# Designing a minibinder against the kinase RsbW

A phenylalanine stands out on a helical face of RsbW, a serine/threonine-protein kinase from Pseudonocardiaceae. It is the only aromatic residue in a site that otherwise mixes aliphatic, polar and charged side chains. Here a 91-residue minibinder is varied against that site, and each variant is compared with the incumbent, the best design so far. Every verdict on binding comes from scoring interfaces in predicted structures, so neither structures nor outcomes are measured.

Target sequence: MTVSQPDSTSEPAIPPVEVRIAATAVQISVVRAVAADLAMREDFDLDAIADLKLAVDEVCSTLVRLAAPGVVLSCEFRPGAGEITVRAGVLSASETLPRKDSFGWQVLTTLADSVQASVESAQDGFHLVRIELAKRSNSVVGG

Starting binder: DDLEEELEDFLWYRQRLKFLAELFERLGRKIERRYRRARNNGDGDENAEEVRRLLEQLRDLVREFYEEAREFLKFAEELEEEEEEEEEEEQ

The binder's helix 1 runs from W12, near target S61, past F19 and L23 to R26 and K30, which face target D47 and D51. Helix 2 lies against target F103 and T110. All substitutions are in the binder.

## 1. Q57→L

Q57→L, on helix 2, greatly increases predicted affinity. The glutamine hydrogen-bonds to target T110 and the backbone of Q106. Leucine gives up those bonds but packs against target F103, Q106, V107 and T110. Covering this largely nonpolar patch is probably worth more than the polar contacts. This variant becomes the incumbent.

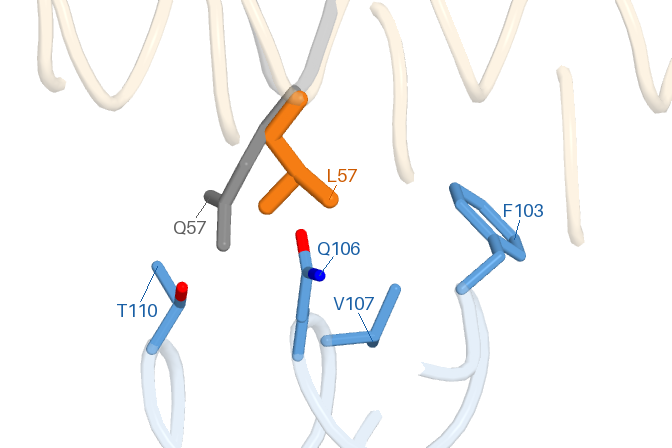
Q57→L beside target F103, Q106, V107 and T110, with the old side chain gray, the new one orange and target residues blue. Dashes in these pictures mark polar contacts in a single prediction; the text counts only contacts that most of the models share.

## 2. R16→W

With R16→W on helix 1, predicted affinity falls sharply. Arginine forms a salt bridge with target E58, which tryptophan only grazes. Binder W12, one turn away, also loses its packing on target S61, V64 and R65, suggesting that the bulky ring unsettles its neighbor. R16 stays.

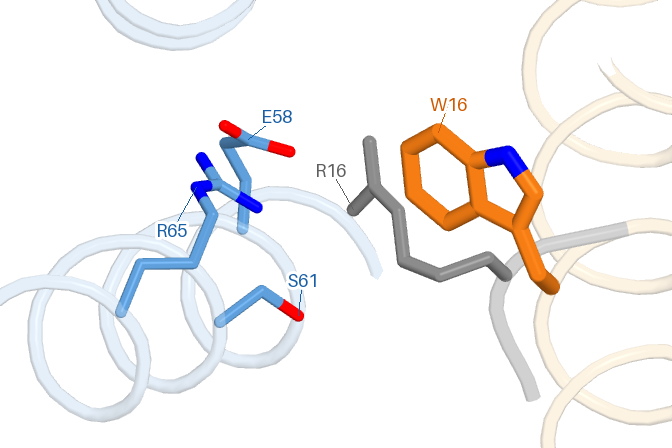
R16→W with target E58, S61 and R65.

## 3. R33→K

R33→K leaves predicted affinity about the same. Both side chains are positive, and both reach from helix 1 to form a salt bridge with target D47. The incumbent stands.

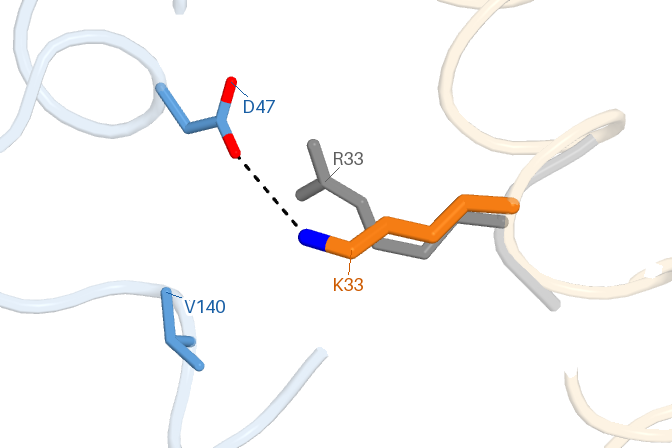
R33→K with target D47 and V140.

## 4. L23→V

L23→V is predicted to impair binding. From the middle of helix 1, leucine touches target V107 and L111, while the shorter valine reaches only V107. Binder W12 also loses contact with target S61. This hydrophobic spot seems to need leucine's length, and L23 is kept.

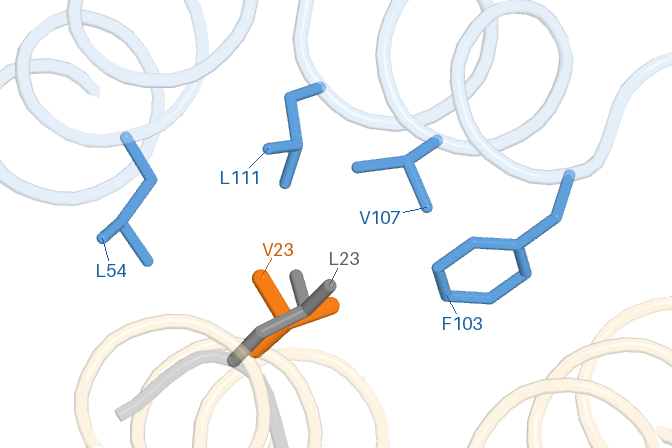
L23→V with target L54, F103, V107 and L111.

## 5. R53→H, L57→N, E64→Q

Combining R53→H, L57→N and E64→Q on helix 2 decreases predicted affinity considerably. Q64 still lies against target F103, but H53 lacks arginine's hydrogen bond to target T110, N57 makes no stable contact, and binder D60 leaves F103. Losing the leucine's packing is a plausible cause, though the three effects cannot be separated. None is retained.

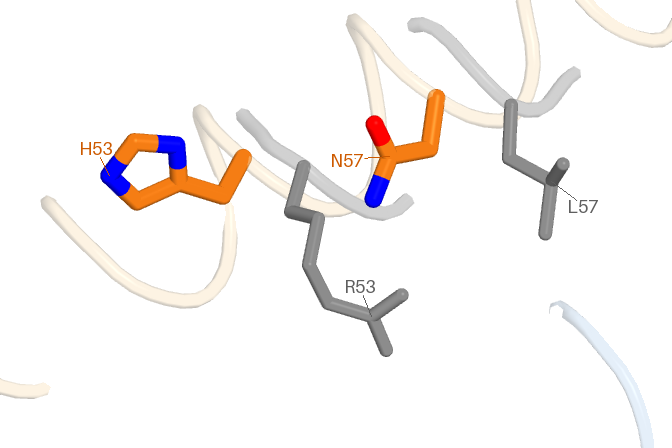
L57→N and R53→H, with the old binder laid onto the new pose and no target residue near enough to draw.

## 6. W12→Y, R16→L, R53→D

Predicted affinity falls steeply with W12→Y, R16→L and R53→D together. Tryptophan spans target A25, S61, V64 and R65, whereas tyrosine touches only A25. L16 and D53 lose the arginines' links to target E58 and T110, and binder Q15 and L20 also shed contacts. With both helices affected, no single substitution can be blamed. The incumbent remains.

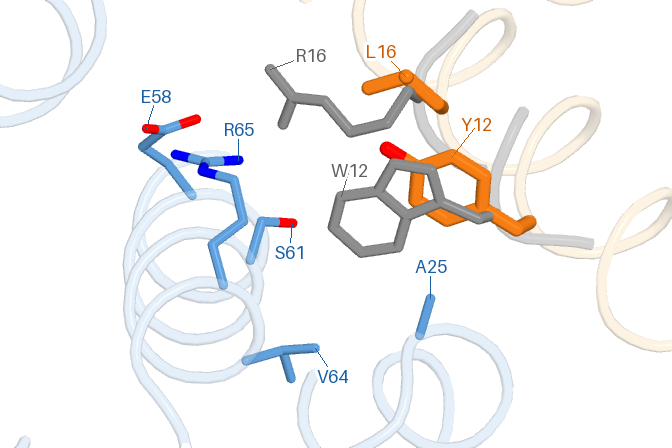
W12→Y and R16→L with target A25, E58, S61, V64 and R65.

## 7. L27→R, K30→H, R53→E

The set L27→R, K30→H and R53→E is predicted to impair binding severely. In the incumbent, L27 brushes target T110, K30 pairs with target D51, and R53 hydrogen-bonds to T110. The variant cannot be placed on the target with confidence, so its contacts offer no explanation. It is discarded.

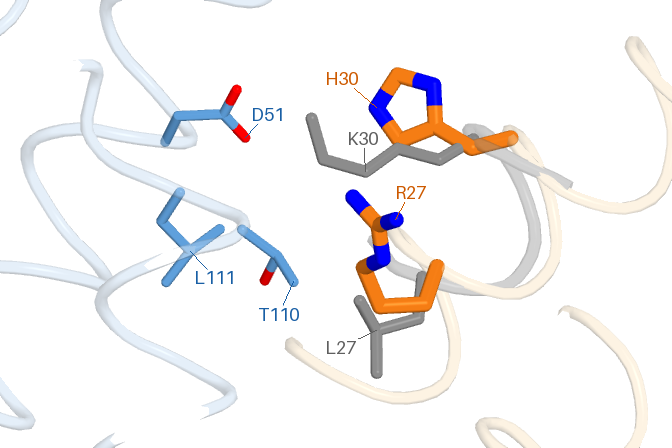
K30→H and L27→R with target D51, T110 and L111.

## 8. L20→Y, R26→H, R33→K

Predicted affinity rises when L20→Y, R26→H and R33→K are made together on helix 1. H26 keeps arginine's packing on target D47, A50 and L54, but replaces its salt bridges to D47 and D51 with a hydrogen bond to D51. Y20 has only slight contact with target F103, as does K33 with target D47. Binder R16 gains a hydrogen bond to target S61 and no longer sits close to the like-charged R65, while binder R53 releases target T110.

R33→K alone was neutral, which points toward the other two substitutions without isolating either. All three pass into the new incumbent.

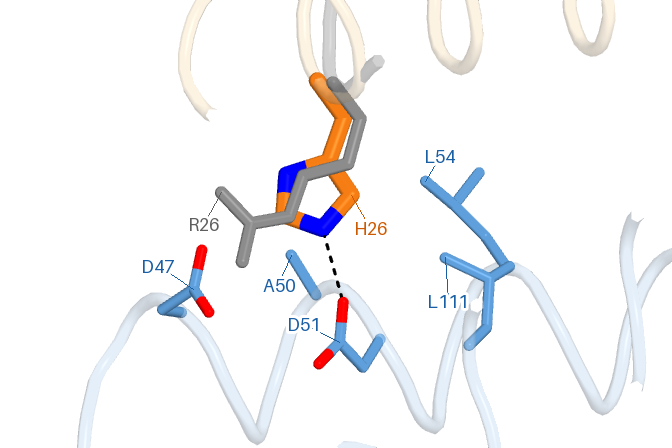
R26→H with target D47, A50, D51, L54 and L111.

## 9. E64→M

E64→M makes no appreciable difference to predicted affinity. Glutamate and methionine both rest against target F103 from helix 2, so a more hydrophobic side chain appears to add little here. E64 stays.

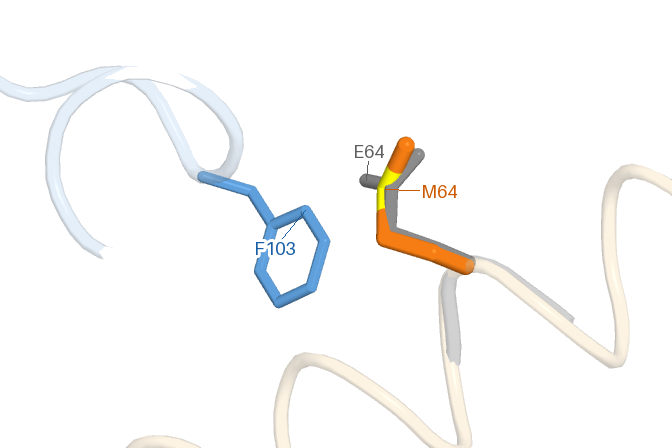
E64→M beside target F103.

## 10. L57→G

Predicted affinity decreases with L57→G. Leucine's packing on target F103, Q106, V107 and T110 shrinks to a glancing contact with F103. Binder Y20 now settles against F103, but apparently cannot compensate. Glycine also tends to destabilize helices. The leucine is retained.

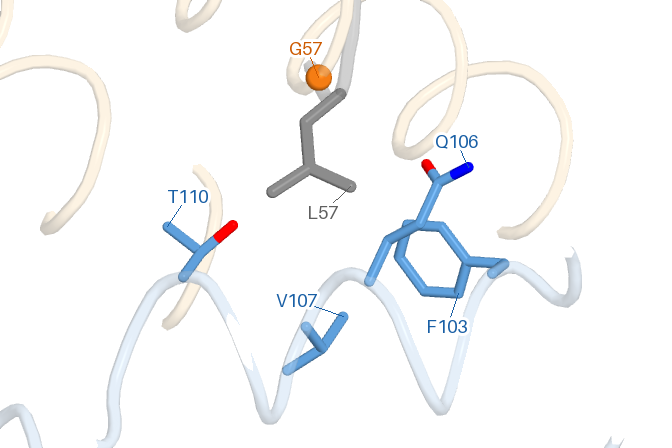
L57→G with target F103, Q106, V107 and T110.

## 11. H26→W

H26→W is predicted to impair binding. Like histidine, tryptophan packs on target D47, A50 and L54 and hydrogen-bonds to D51, so the contacts do not explain the result. The larger ring may fit less comfortably beside the aspartates. H26 stays.

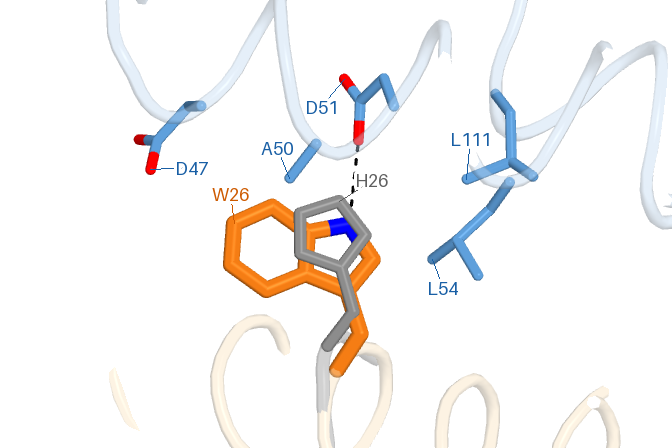
H26→W with target D47, A50, D51, L54 and L111.

## 12. W12→L

When W12→L is made, predicted affinity falls. The indole lies across target A25, S61 and R65, while leucine retains only A25, as tyrosine did in variant 6. This end of the site probably needs a broad ring to span it. The incumbent keeps W12.

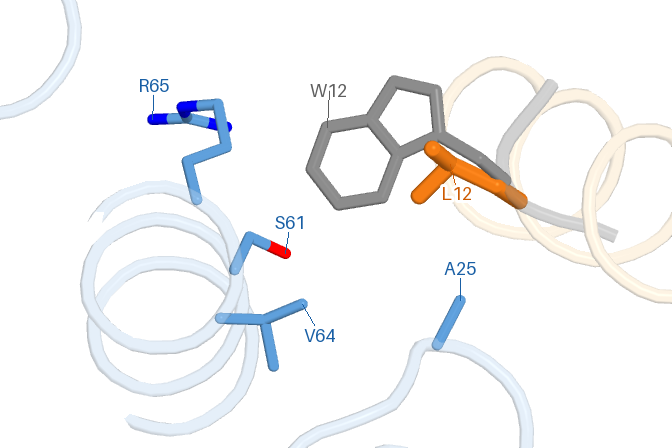
W12→L with target A25, S61, V64 and R65.

## 13. F19→Y, F24→Y, H26→F

Together, F19→Y, F24→Y and H26→F bring a large decrease in predicted affinity. Y19 preserves the packing on target L54, D57 and E58 and adds a hydrogen bond to E58. Position 24 has no lasting target contact either way. F26 packs on target A50, D51, L54 and L111, but leaves D47 and cannot hydrogen-bond to D51. A nonpolar ring against that carboxylate could be costly, although it is not tested alone. The set is dropped.

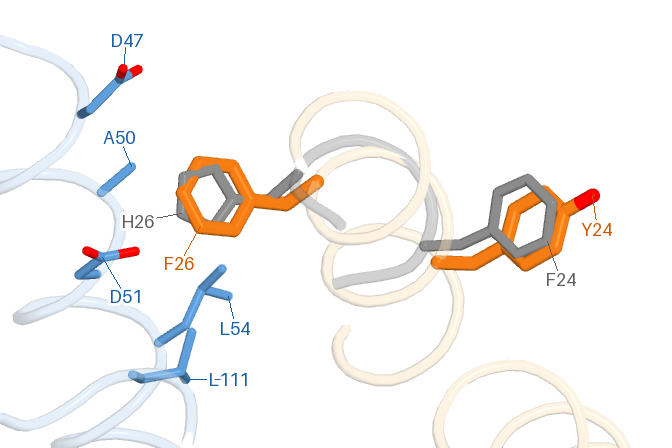
H26→F and F24→Y with target D47, A50, D51, L54 and L111.

## 14. R16→L, H26→T, D60→A

R16→L, H26→T and D60→A are jointly predicted to impair binding greatly. L16 loses arginine's contacts with target E58 and S61, and binder W12 also leaves S61. The short T26 reaches only target L54, giving up D47, A50 and D51. A60 touches target F103 just as aspartate does. The losses thus cluster on helix 1, though their shares are unknown. The incumbent holds.

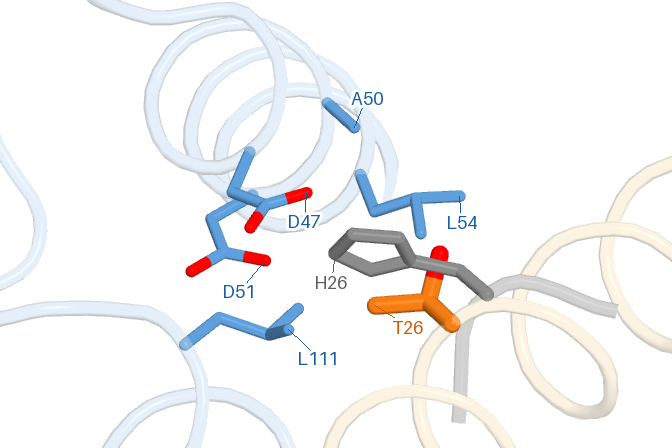
H26→T with target D47, A50, D51, L54 and L111.

## 15. R34→K

Predicted affinity is essentially unchanged by R34→K. This helix 1 position makes no persistent contact with the target in either form, and the charge is conserved. R34 remains.

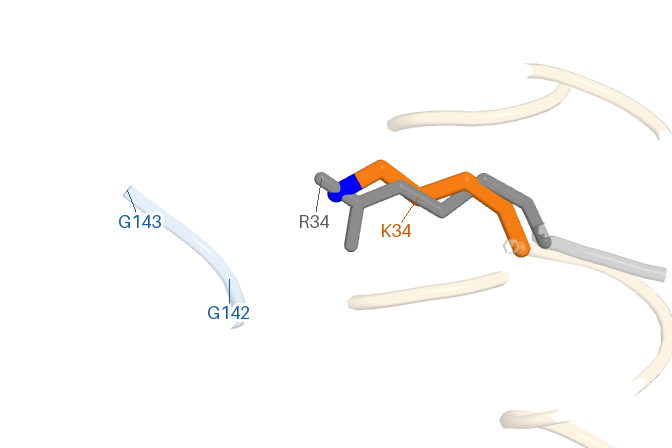
R34→K with target G142 and G143.

## 16. R16→T

R16→T holds predicted affinity roughly steady. Threonine gives up the salt bridge to target E58 and the contact with S61, and hydrogen-bonds to target R65 instead. The salt bridge therefore looks replaceable, so the drop in variant 2 may owe more to bulk than to lost charge. With no gain, the incumbent keeps R16.

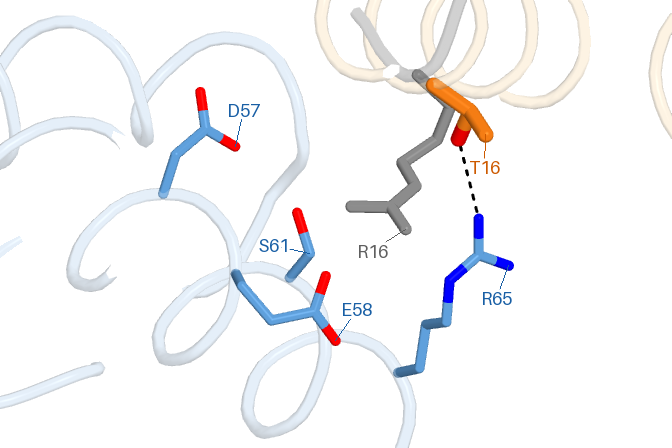
R16→T with target D57, E58, S61 and R65.

## 17. E64→D

With E64→D, predicted affinity neither rises nor falls appreciably. The shorter acid still contacts target F103. Taken with the methionine result, this suggests that binder position 64 tolerates differences in both length and charge. The substitution is not adopted.

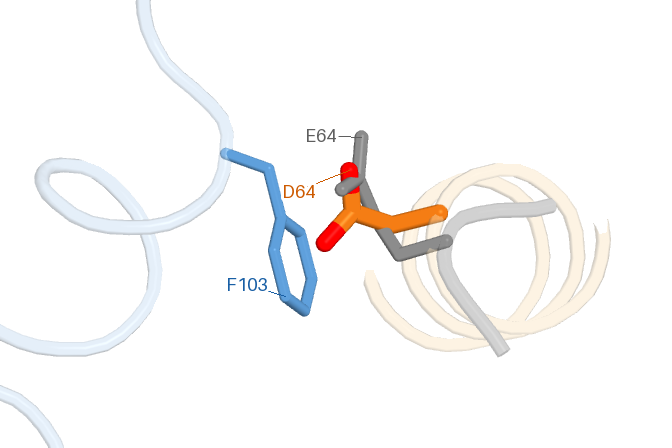
E64→D beside target F103.

## 18. L57→W

L57→W decreases predicted affinity. Tryptophan touches the same target residues as leucine, F103, Q106, V107 and T110, and binder Y20 gains packing on F103. These contacts give no reason for the loss. Since glycine also fares worse, the patch may suit a medium-sized side chain best. L57 stays.

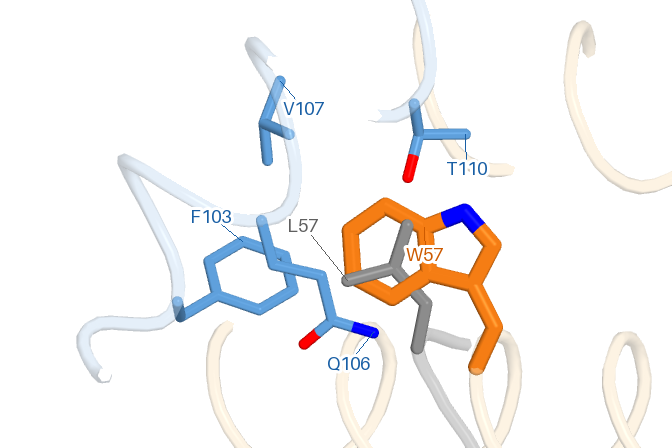
L57→W with target F103, Q106, V107 and T110.

## 19. R16→Y, F19→Q, Y20→H

Predicted affinity falls with the combination R16→Y, F19→Q and Y20→H. Y16 makes no stable target contact. Q19 hydrogen-bonds to target E58 and S61 and still touches D57, but loses phenylalanine's packing on L54 and E58. H20 lies against target F103. Elsewhere, binder E68 gains a salt bridge to target R65, while binder Q15 loses its bond to D57 and binder H26 its packing on D47. The new polar contacts may not repay the lost ones, but no substitution is isolated. The incumbent is unchanged.

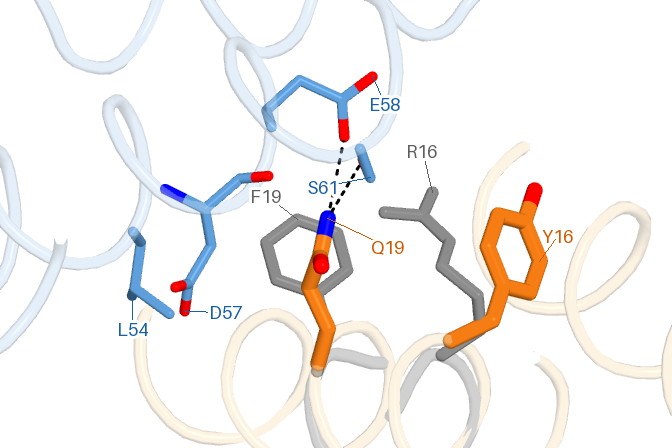
F19→Q and R16→Y with target L54, D57, E58 and S61.

## The resulting design

The best design overall is variant 8, carrying L20→Y, R26→H, R33→K and Q57→L. Its predicted affinity is far higher than that of the starting binder, and its interface is modelled with confidence.

Final binder: DDLEEELEDFLWYRQRLKFYAELFEHLGRKIEKRYRRARNNGDGDENAEEVRRLLELLRDLVREFYEEAREFLKFAEELEEEEEEEEEEEQ

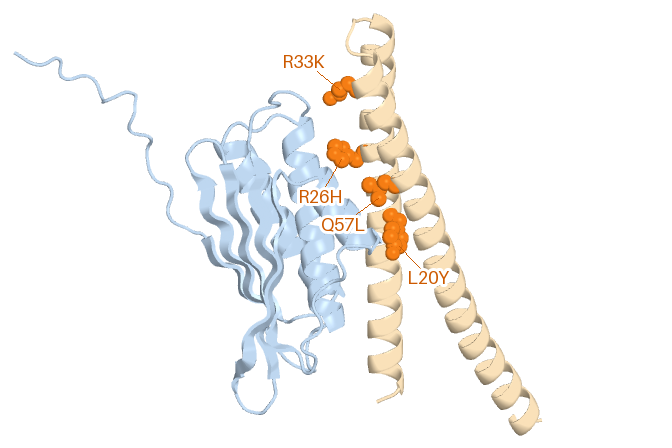
The final complex, with the target pale blue, the binder pale orange and side chains that differ from the start as orange spheres.

## What this target wants from a binder

The predictions favor well-sized hydrophobic side chains on the patch around target F103 and V107. Leucine at binder position 57 has the clearest support, outperforming glutamine, glycine and tryptophan. Binder L23 suits the same patch better than valine. At the other end of the site, the predictions favor tryptophan at binder position 12, spanning target A25, S61 and R65.

Along the target's acidic stretch, the best design uses polar partners: binder Q15 for D57, H26 for D51, and K30 for D47 and D51. Binder F19 packs over target L54. Histidine is preferred to tryptophan at position 26, but Q15 is never varied, and F19 and K30 change only in combinations, so their requirements are less certain. Binder position 16 accepts arginine or threonine, both able to hydrogen-bond, and positions 33, 34 and 64 tolerate the single substitutions tried.

The predictions argue against shrinking binder positions 12, 23 or 57, and against placing tryptophan at 16, 26 or 57. They favor side chains that fit their patch, and do not reward bulk or extra hydrogen bonds for their own sake.